Target sequence: MSIDHAVADLDAGTITRTIRIEAPIRTVWTALTSAEHIATWWGHPSEFPDGWRAGSLGHFVWEDHTFPVRIDELEPQSAFALTWGDLDTTALEQSAAATQVRFTLAADGDTTTVTVLETGFDRLDAAARRAAMDENTGGWNTVLDALRDYTAGRATPADLQAVR

Starting binder sequence: MEPPNYKFIFFLKQAIKYQRRRYERRKDDGDDDDVEEDLIILNALVSEYEEVRERIRERRERR

Co-folded model of the target and the binder:
Amino acid sequence: MSIDHAVADLDAGTITRTIRIEAPIRTVWTALTSAEHIATWWGHPSEFPDGWRAGSLGHFVWEDHTFPVRIDELEPQSAFALTWGDLDTTALEQSAAATQVRFTLAADGDTTTVTVLETGFDRLDAAARRAAMDENTGGWNTVLDALRDYTAGRATPADLQAVR
Amino acid sequence: MEPPNYKFIFFLKQAIKYQRRRYERRKDDGDDDDVEEDLIILNALVSEYEEVRERIRERRERR
């Protein structure tokens, strides 16, 4: 079976992690694709003025700062991807260190396997790439553990309890 | 050269949240040796978060 911690490939500029969650795919999907749930397990409130759909532009919010975001893919109970950019840049094109995050889901009986893949670090020079990837590798260990804890044992999306 | 994106601030925030819960749970359970180590880790994470927060504040004020 896959390793349970995040794995970085510095040459390819990728970070991946696969976890198994003791919850049905419909619950995990809702937790991944709802702004209030994401704010709980991933930790970033978000604003998408044009709504949640592929191609939508928005931003993640931290205090009075923003990070530009684009939803790249939203395939129900299958794949969710977004590109997120640099602190206080107005557009992703201005973000020197923008990366894509892609979540994929697979049902395994009454459980769900979630794989995260973050890509795009290879555009950074070697020192910046290593620094960013070291931090985000640790980060995916933290927040996917939080996602698993948040969703485990929740038989339906209504059982999810976002914390403000 | 410092990383320009600061996206890891979200990860630090969540790391603190999770570590605080671990510390509180073990404190309530009375596992003294683990509790001291948990608190050391928690304090280090909080210190790192506040240093990053200050760097972001200073960056904004200088731009």
């Amino acid at each position: 079976m896959s390793i349970d911690h995040a794995v970085a490939d510095l040459d390819a500029g990728t970070i991946t992690r696969t976890i198994r969650i003791e919850a049905p795919i419909r619950t995990v999907w809702t937790a991944l694709t709802s702004a209030e749930h994401i704010a709980t397990w991933w930790g970033h409130p978000s604003e998408f003025p044009d709504g949640w759909r592929a191609g939508s532009l928005g931003h993640f919010v931290w205090e009075d700062h923003t990070f530009p975001v684009r939803i790249d893919e939203l395939e129900p109970q299958s794949a969710f991807a977004l590109t997120w950019g640099d602190l206080d840049t107005t557009a992703l094109e201005q973000s020197a260190a923008a990366t894509q995050v892609r979540f994929t889901l697979a049902a395994d009986g009454d459980t769900t396997t979630v794989t995260v893949l973050e890509t795009g670090f290879d555009r950074l020079d070697a020192a910046a790439r290593r620094a960013a990837m070291d931090e985000n590798t640790g980060g995916w260990n933290t927040v996917l553990d939080a996602l698993r804890d948040y969703t485990a044992g929740r038989a339906t999306p209504a059982d999810l309890q976002a914390v403000r | 050269m410092e990383p320009p994106n600061y996206k890891f601030i979200f990860f630090l925030k969540q790391a603190i949240k999770y570590q605080r819960r671990r510390y509180e749970r073990r404190k309530d359970d009375g596992d003294d040796d683990d509790v001291e180590e948990d608190l050391i880790i928690l304090n280090a994470l909080v210190s790192e978060y506040e240093e990053v927060r200050e760097r972001i504040r200073e960056r904004r004020e200088r731009r």

The target is an Activator of Hsp90 ATPase homologue 1/2-like C-terminal domain-containing protein from Ruaniaceae. Its site is rich in aromatic residues, with Phe60, Trp62, Phe67 and Trp84 on strands and Trp42 and Trp140 on helices. The binder, a 63-residue minibinder, lays its first helix across this site, while its second helix meets the target around Trp62 to His65.

All structures and binding effects are model predictions, and experiments might show otherwise. Each mutant is compared with the parent sequence, the best design up to that point.

## Mutant 1

With Phe10Leu, predicted binding goes up. Phe10, on the binder's first helix, sits among target His44, Phe60, Val61, Trp62, Phe67 and Trp84. Leucine keeps all but Val61, and perhaps fits this aromatic pocket more easily than a rigid ring. Farther along, binder Tyr18 gains a hydrogen bond to target Asp149. This becomes the parent sequence.

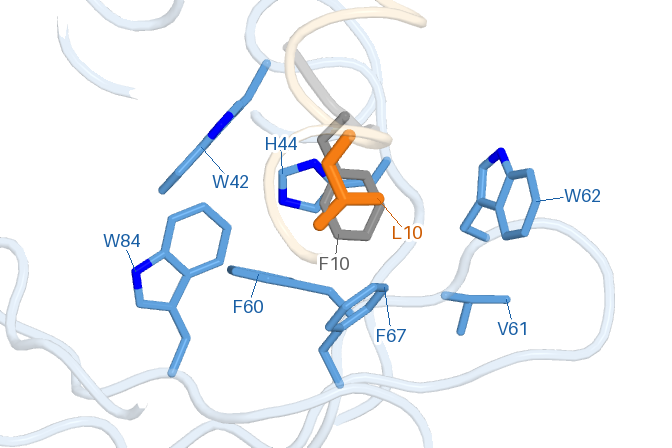
Phe10Leu, with the old side chain gray, the new one orange, and target residues including Phe60, Trp62 and Trp84 blue. Each close-up shows one of several predicted models, with close polar atoms joined by dashes; the description keeps to bonds found in a majority of the models.

## Mutant 2

Judged against the parent sequence, Phe8Tyr makes no appreciable change to predicted binding. Either ring rests against target Glu135, and the added hydroxyl finds no partner. Phe8 stays.

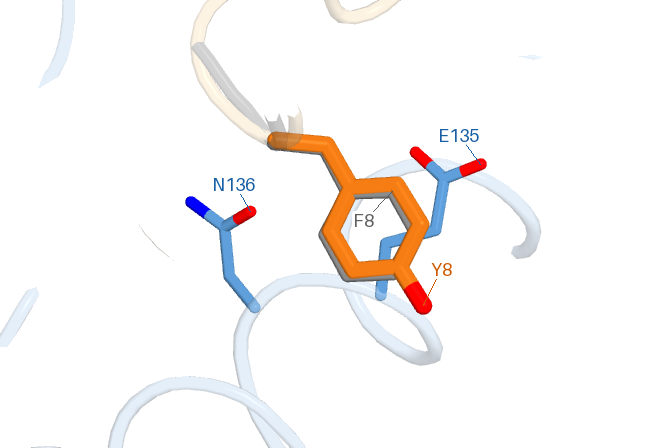
Phe8Tyr beside target Glu135 and Asn136.

## Mutant 3

The predicted effect of Phe11His + Tyr49Leu is strongly unfavorable. Binder Phe11 lies against target Trp42, Trp84, Asn136, Gly139, Trp140 and Val143, and the smaller, more polar histidine loses Trp42 and Trp84. On the second helix, Leu49 only grazes target Trp62, giving up the tyrosine's hydrogen bond. Either loss could matter, and the pair is dropped.

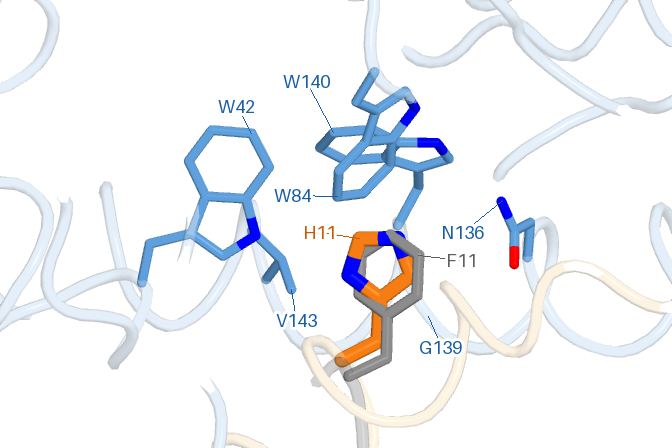
Phe11His among target Trp42, Trp84, Trp140 and Val143.

## Mutant 4

Leu10Phe + Ile56Trp is predicted to be much worse for binding and is discarded. Binder Phe10 regains target Val61 but undoes the earlier beneficial swap. On the second helix, Trp56 keeps target His65 and Leu87 but trades Trp62 for Asp88. Its bulk may add to the cost, though it is not tested alone.

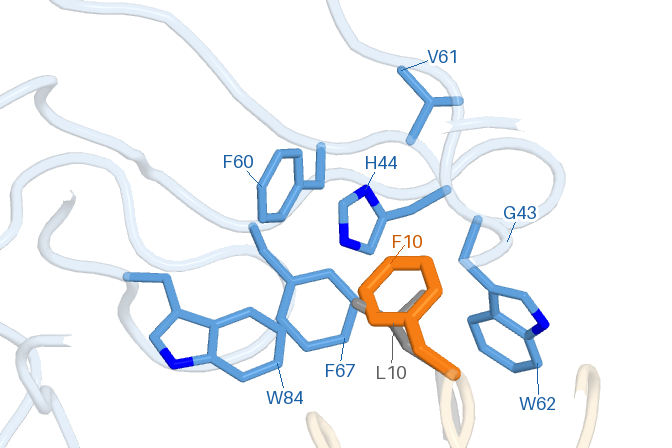
Leu10Phe among target His44, Phe60, Val61, Trp62, Phe67 and Trp84.

## Mutant 5

With Tyr6Thr, modelled binding stays put. Threonine loses the ring's contact with target Phe67 but hydrogen-bonds to the backbone of target Leu87, while binder Lys7 loses some hydrogen bonds. The changes may offset one another. Tyr6 stays.

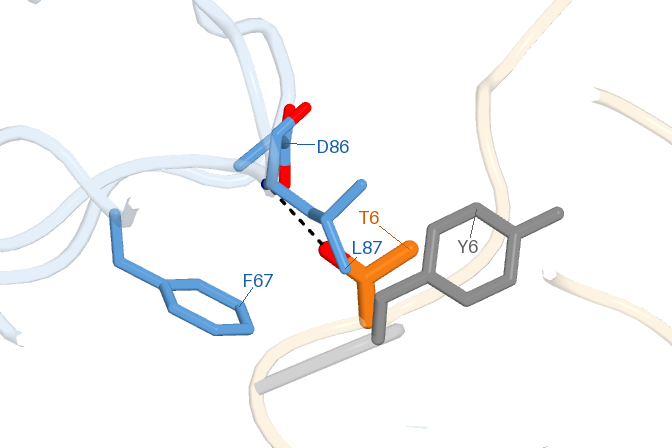
Tyr6Thr near target Phe67, Asp86 and Leu87.

## Mutant 6

Relative to the parent sequence, Tyr18Val + Ser47Glu improves predicted binding. Binder Val18 gives up the tyrosine's hydrogen bond to target Asp149 and just brushes target Thr142 and Ala146. Binder position 47 has no lasting contact as either residue. A salt bridge appears between binder Arg59 and target Asp86, but the contacts at the mutated positions do not explain the gain. Both mutations enter the parent sequence.

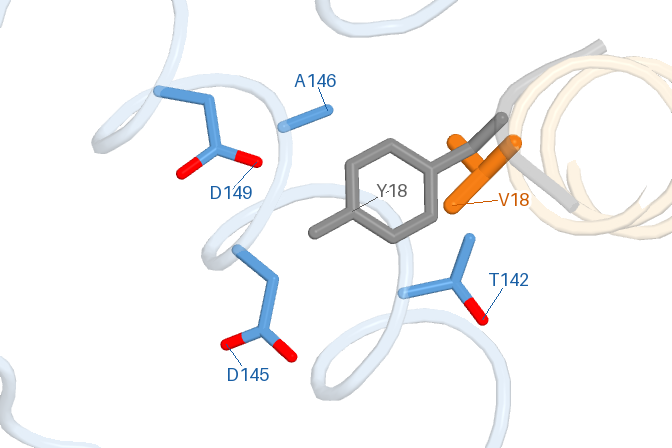
Tyr18Val near target Thr142, Ala146 and Asp149.

## Mutant 7

The predicted effect of Phe8Tyr on the new parent sequence is neutral. The ring again lies against target Glu135, with no bond from its hydroxyl. Phe8 is kept.

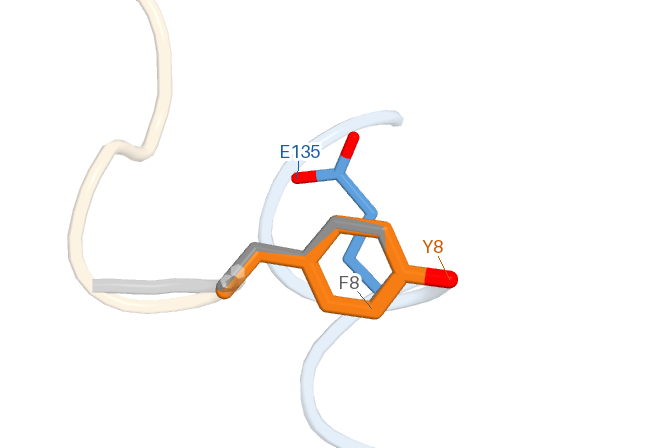
Phe8Tyr next to target Glu135.

## Mutant 8

Lys7Arg + Leu10Arg is highly unfavorable in the prediction and is dropped. The binder can no longer be placed reliably, so its new contacts are unknown. In the parent sequence, Lys7 runs along target Phe67 and Trp84 and hydrogen-bonds to Thr99 and the backbones of Trp84 and Ala97. Arginine may not fit that arrangement, and at binder position 10 it would put a charge in an aromatic pocket.

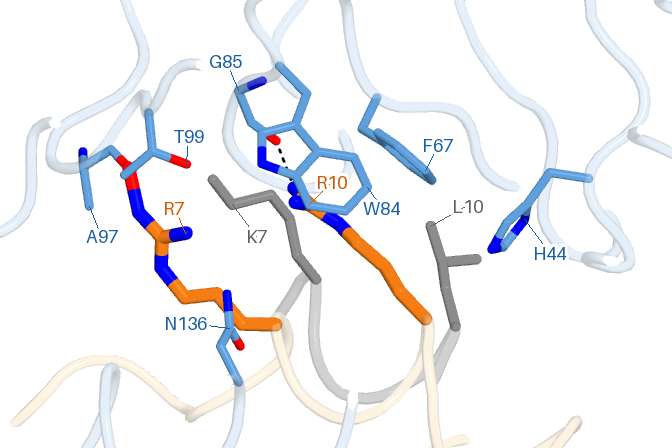
Lys7Arg + Leu10Arg with target residues including Phe67, Trp84, Ala97 and Thr99.

## Mutant 9

With Phe8Tyr + Gln14Leu, predicted binding holds steady. Binder Tyr8 stays against target Glu135. Leu14 cannot make the glutamine's hydrogen bonds to the backbones of target Thr40 and Trp41, but adds contact with Thr142 and Ala146. Nonpolar packing seems to compensate for the lost bonds. Neither mutation is kept.

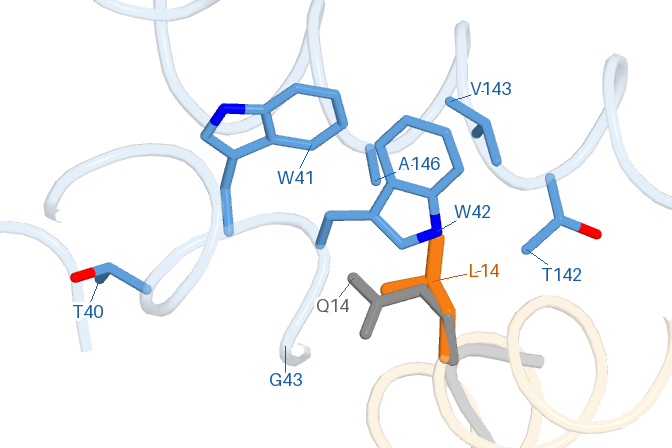
Gln14Leu near target Thr40, Trp41, Thr142 and Ala146.

## Mutant 10

Compared with the parent sequence, Phe8Asn + Ala15Arg diminishes predicted binding. Binder Asn8 still meets target Glu135, and Arg15 leans on target Thr142, which alanine hardly reaches. The smaller surface at position 8 or the bulky charge at 15 could be responsible, and binder Arg59 also loses its salt bridge. The pair is discarded.

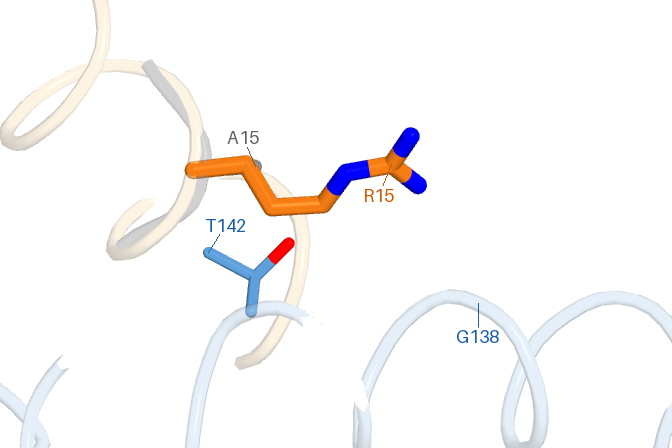
Ala15Arg beside target Gly138 and Thr142.

## Mutant 11

The modelled effect of Leu10Ser + Arg21Ala is unfavorable. Binder Ser10 hydrogen-bonds to target His44 but loses Phe60, Trp62, Phe67 and Trp84. Binder position 21 holds no lasting contact before or after, so the underfilled pocket is the likelier cause. The parent sequence stands.

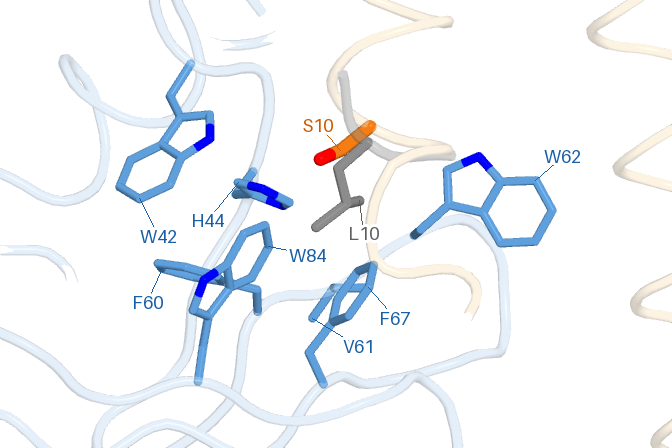
Leu10Ser among target His44, Phe60, Trp62, Phe67 and Trp84.

## Mutant 12

Tyr6Thr + Phe8Tyr has essentially no effect on predicted binding, like each mutation separately. Binder Thr6 again exchanges target Phe67 for a backbone hydrogen bond to Leu87, and binder Tyr8 stays on target Glu135. Neither is carried forward.

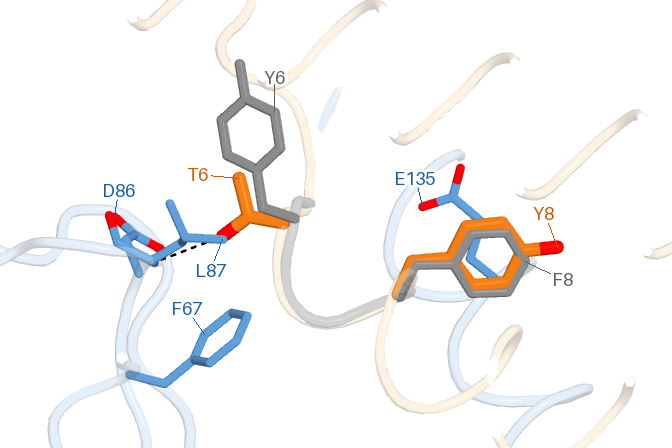
Tyr6Thr + Phe8Tyr with target Phe67, Leu87 and Glu135.

## Mutant 13

With Phe8Tyr + Leu10Gln, predicted binding drops sharply. Tyr8 is neutral alone, which points to position 10. Glutamine hydrogen-bonds to the backbone of target Val61 and keeps His44 and Trp62, but loses Phe60, Phe67 and Trp84. As with serine, a polar bond appears to be a poor substitute for hydrophobic filling. The mutant is dropped.

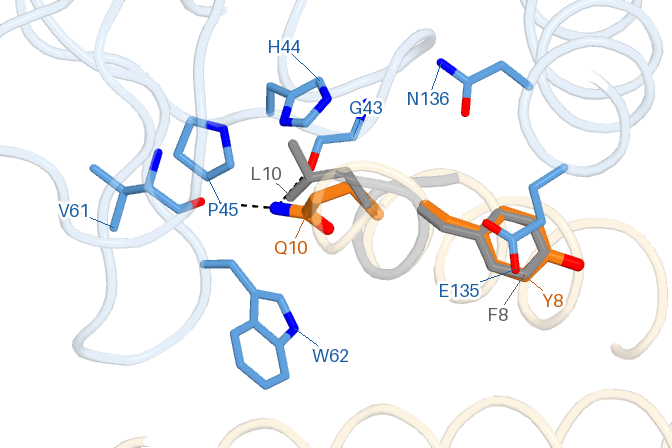
Phe8Tyr + Leu10Gln with target His44, Val61, Trp62 and Glu135.

## Mutant 14

Against the parent sequence, Arg53Pro + Arg60Ile greatly diminishes predicted binding, and the binder's placement becomes uncertain. These binder arginines form salt bridges to target Glu63 and Asp64, respectively, which neither replacement can make. Proline may also disrupt the second helix. Both arginines stay.

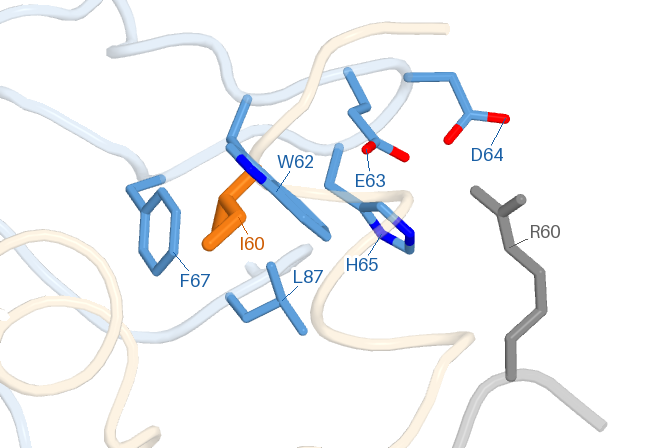
Arg60Ile, laid onto the earlier design's pose, near target Glu63, Asp64 and His65.

## Mutant 15

The predicted effect of Arg57Lys is neutral. This second-helix position keeps its positive charge and does not consistently touch the target either way. Arg57 stays.

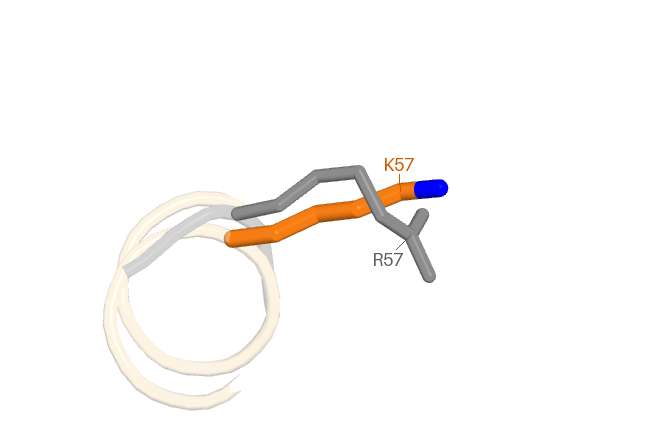
Arg57Lys, with no target residue close enough to be drawn.

## Mutant 16

Arg21Trp + Arg60Lys makes little difference to predicted binding. Binder Trp21 reaches a new patch at target Asp149, Arg154, Ala155 and Asp159, hydrogen-bonding to the last. Binder Lys60, however, loses the salt bridge to target Asp64. Gain and loss may cancel, or both may be minor. Neither mutation is kept.

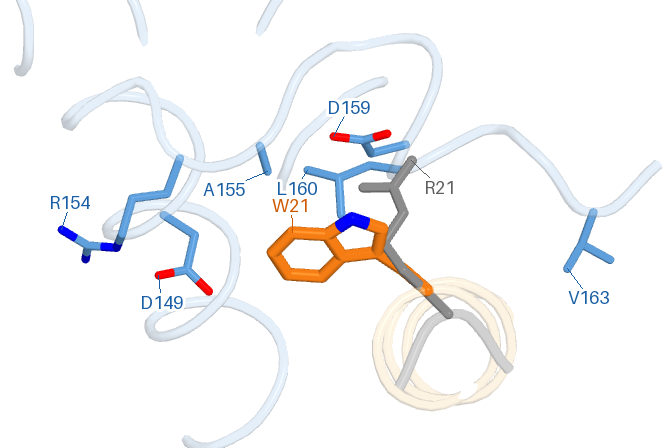
Arg21Trp near target Asp149, Arg154, Ala155 and Asp159.

## Mutant 17

With Phe11Ile, predicted binding goes down. Isoleucine keeps only target Asn136, losing Trp42, Trp84, Gly139, Trp140 and Val143. Hydrophobicity alone seems insufficient here, probably because the shorter, branched side chain cannot reach as far as the ring. Phe11 stays.

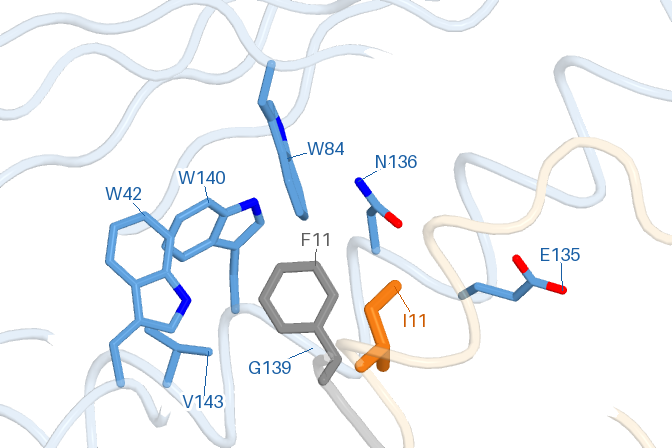
Phe11Ile among target Trp42, Trp84, Asn136 and Trp140.

## Mutant 18

Judged against the parent sequence, Phe11Leu + Ala15Leu greatly weakens predicted binding. Binder Leu11 retains the ring's partners except target Trp140, while binder Leu15 presses against target Gly139 and Thr142. With so much contact preserved, the size of the loss is hard to explain, though crowding at position 15 may contribute. The pair is discarded.

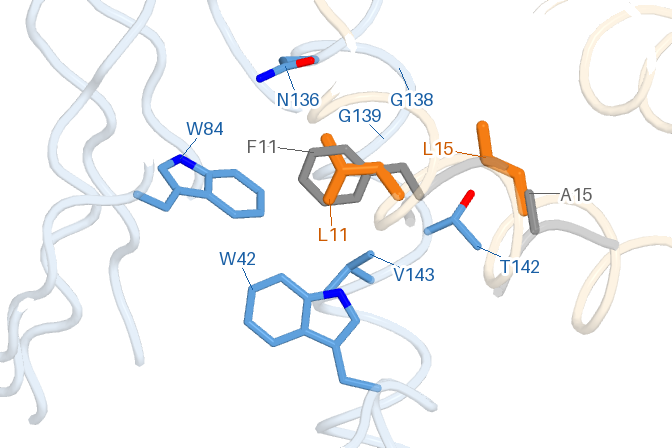
Phe11Leu + Ala15Leu with target Trp42, Trp84, Gly139 and Thr142.

## Mutant 19

The modelled effect of Glu51Asp is neutral. Shortening this acidic side chain on the second helix changes little, presumably because neither form engages the target. Glu51 stays.

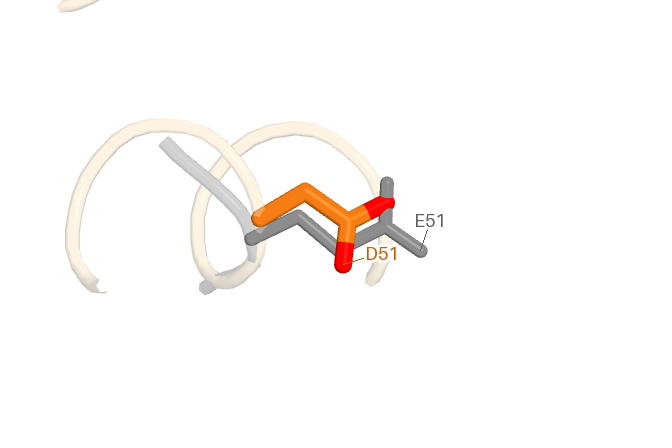
Glu51Asp, with no target residue near enough to be shown.

## What the target wants

The best design is mutant 6, carrying Phe10Leu + Tyr18Val + Ser47Glu. It is predicted to bind far better than the start, and its interface is modelled with confidence.

Final binder sequence: MEPPNYKFILFLKQAIKVQRRRYERRKDDGDDDDVEEDLIILNALVEEYEEVRERIRERRERR

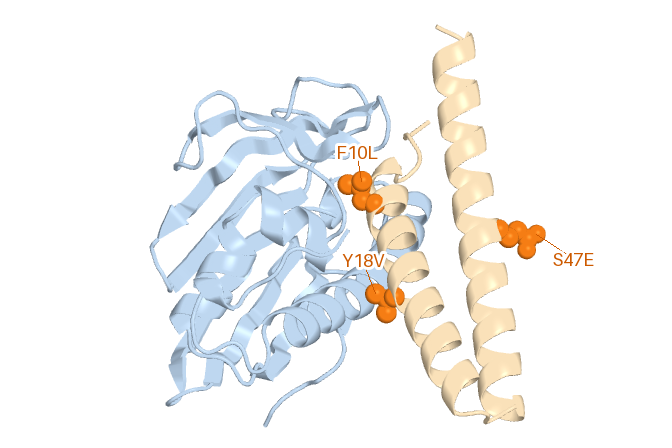
The final complex, with the target pale blue, the binder pale orange, and side chains that differ from the start as orange spheres.

The predictions favor a hydrophobic core on the binder's first helix. Position 10 does best with leucine in the pocket of target Phe60, Trp62, Phe67 and Trp84. Phenylalanine does less well, and every mutant with a polar or charged residue there loses ground. Position 11 favors phenylalanine, the only residue tried that reaches target Trp42, Trp84 and Trp140 together.

Around this core, the favored design keeps binder Lys7 for its hydrogen bonds, Tyr49 and Ile56 against target Trp62, and Arg53, Arg59 and Arg60 paired with target Glu63, Asp86 and Asp64. Their individual contributions are not isolated. Binder Val18 and Glu47 are favored as a pair.

The binder tolerates tyrosine or threonine at 6, either tested aromatic ring at 8, glutamine or leucine at 14, and conservative swaps at 51 and 57. On evidence from paired mutations only, the predictions argue against larger residues at 15, tryptophan at 56 and proline at 53. Above all, they disfavor giving up hydrophobic packing at 10 and 11, even where a new hydrogen bond forms in its place.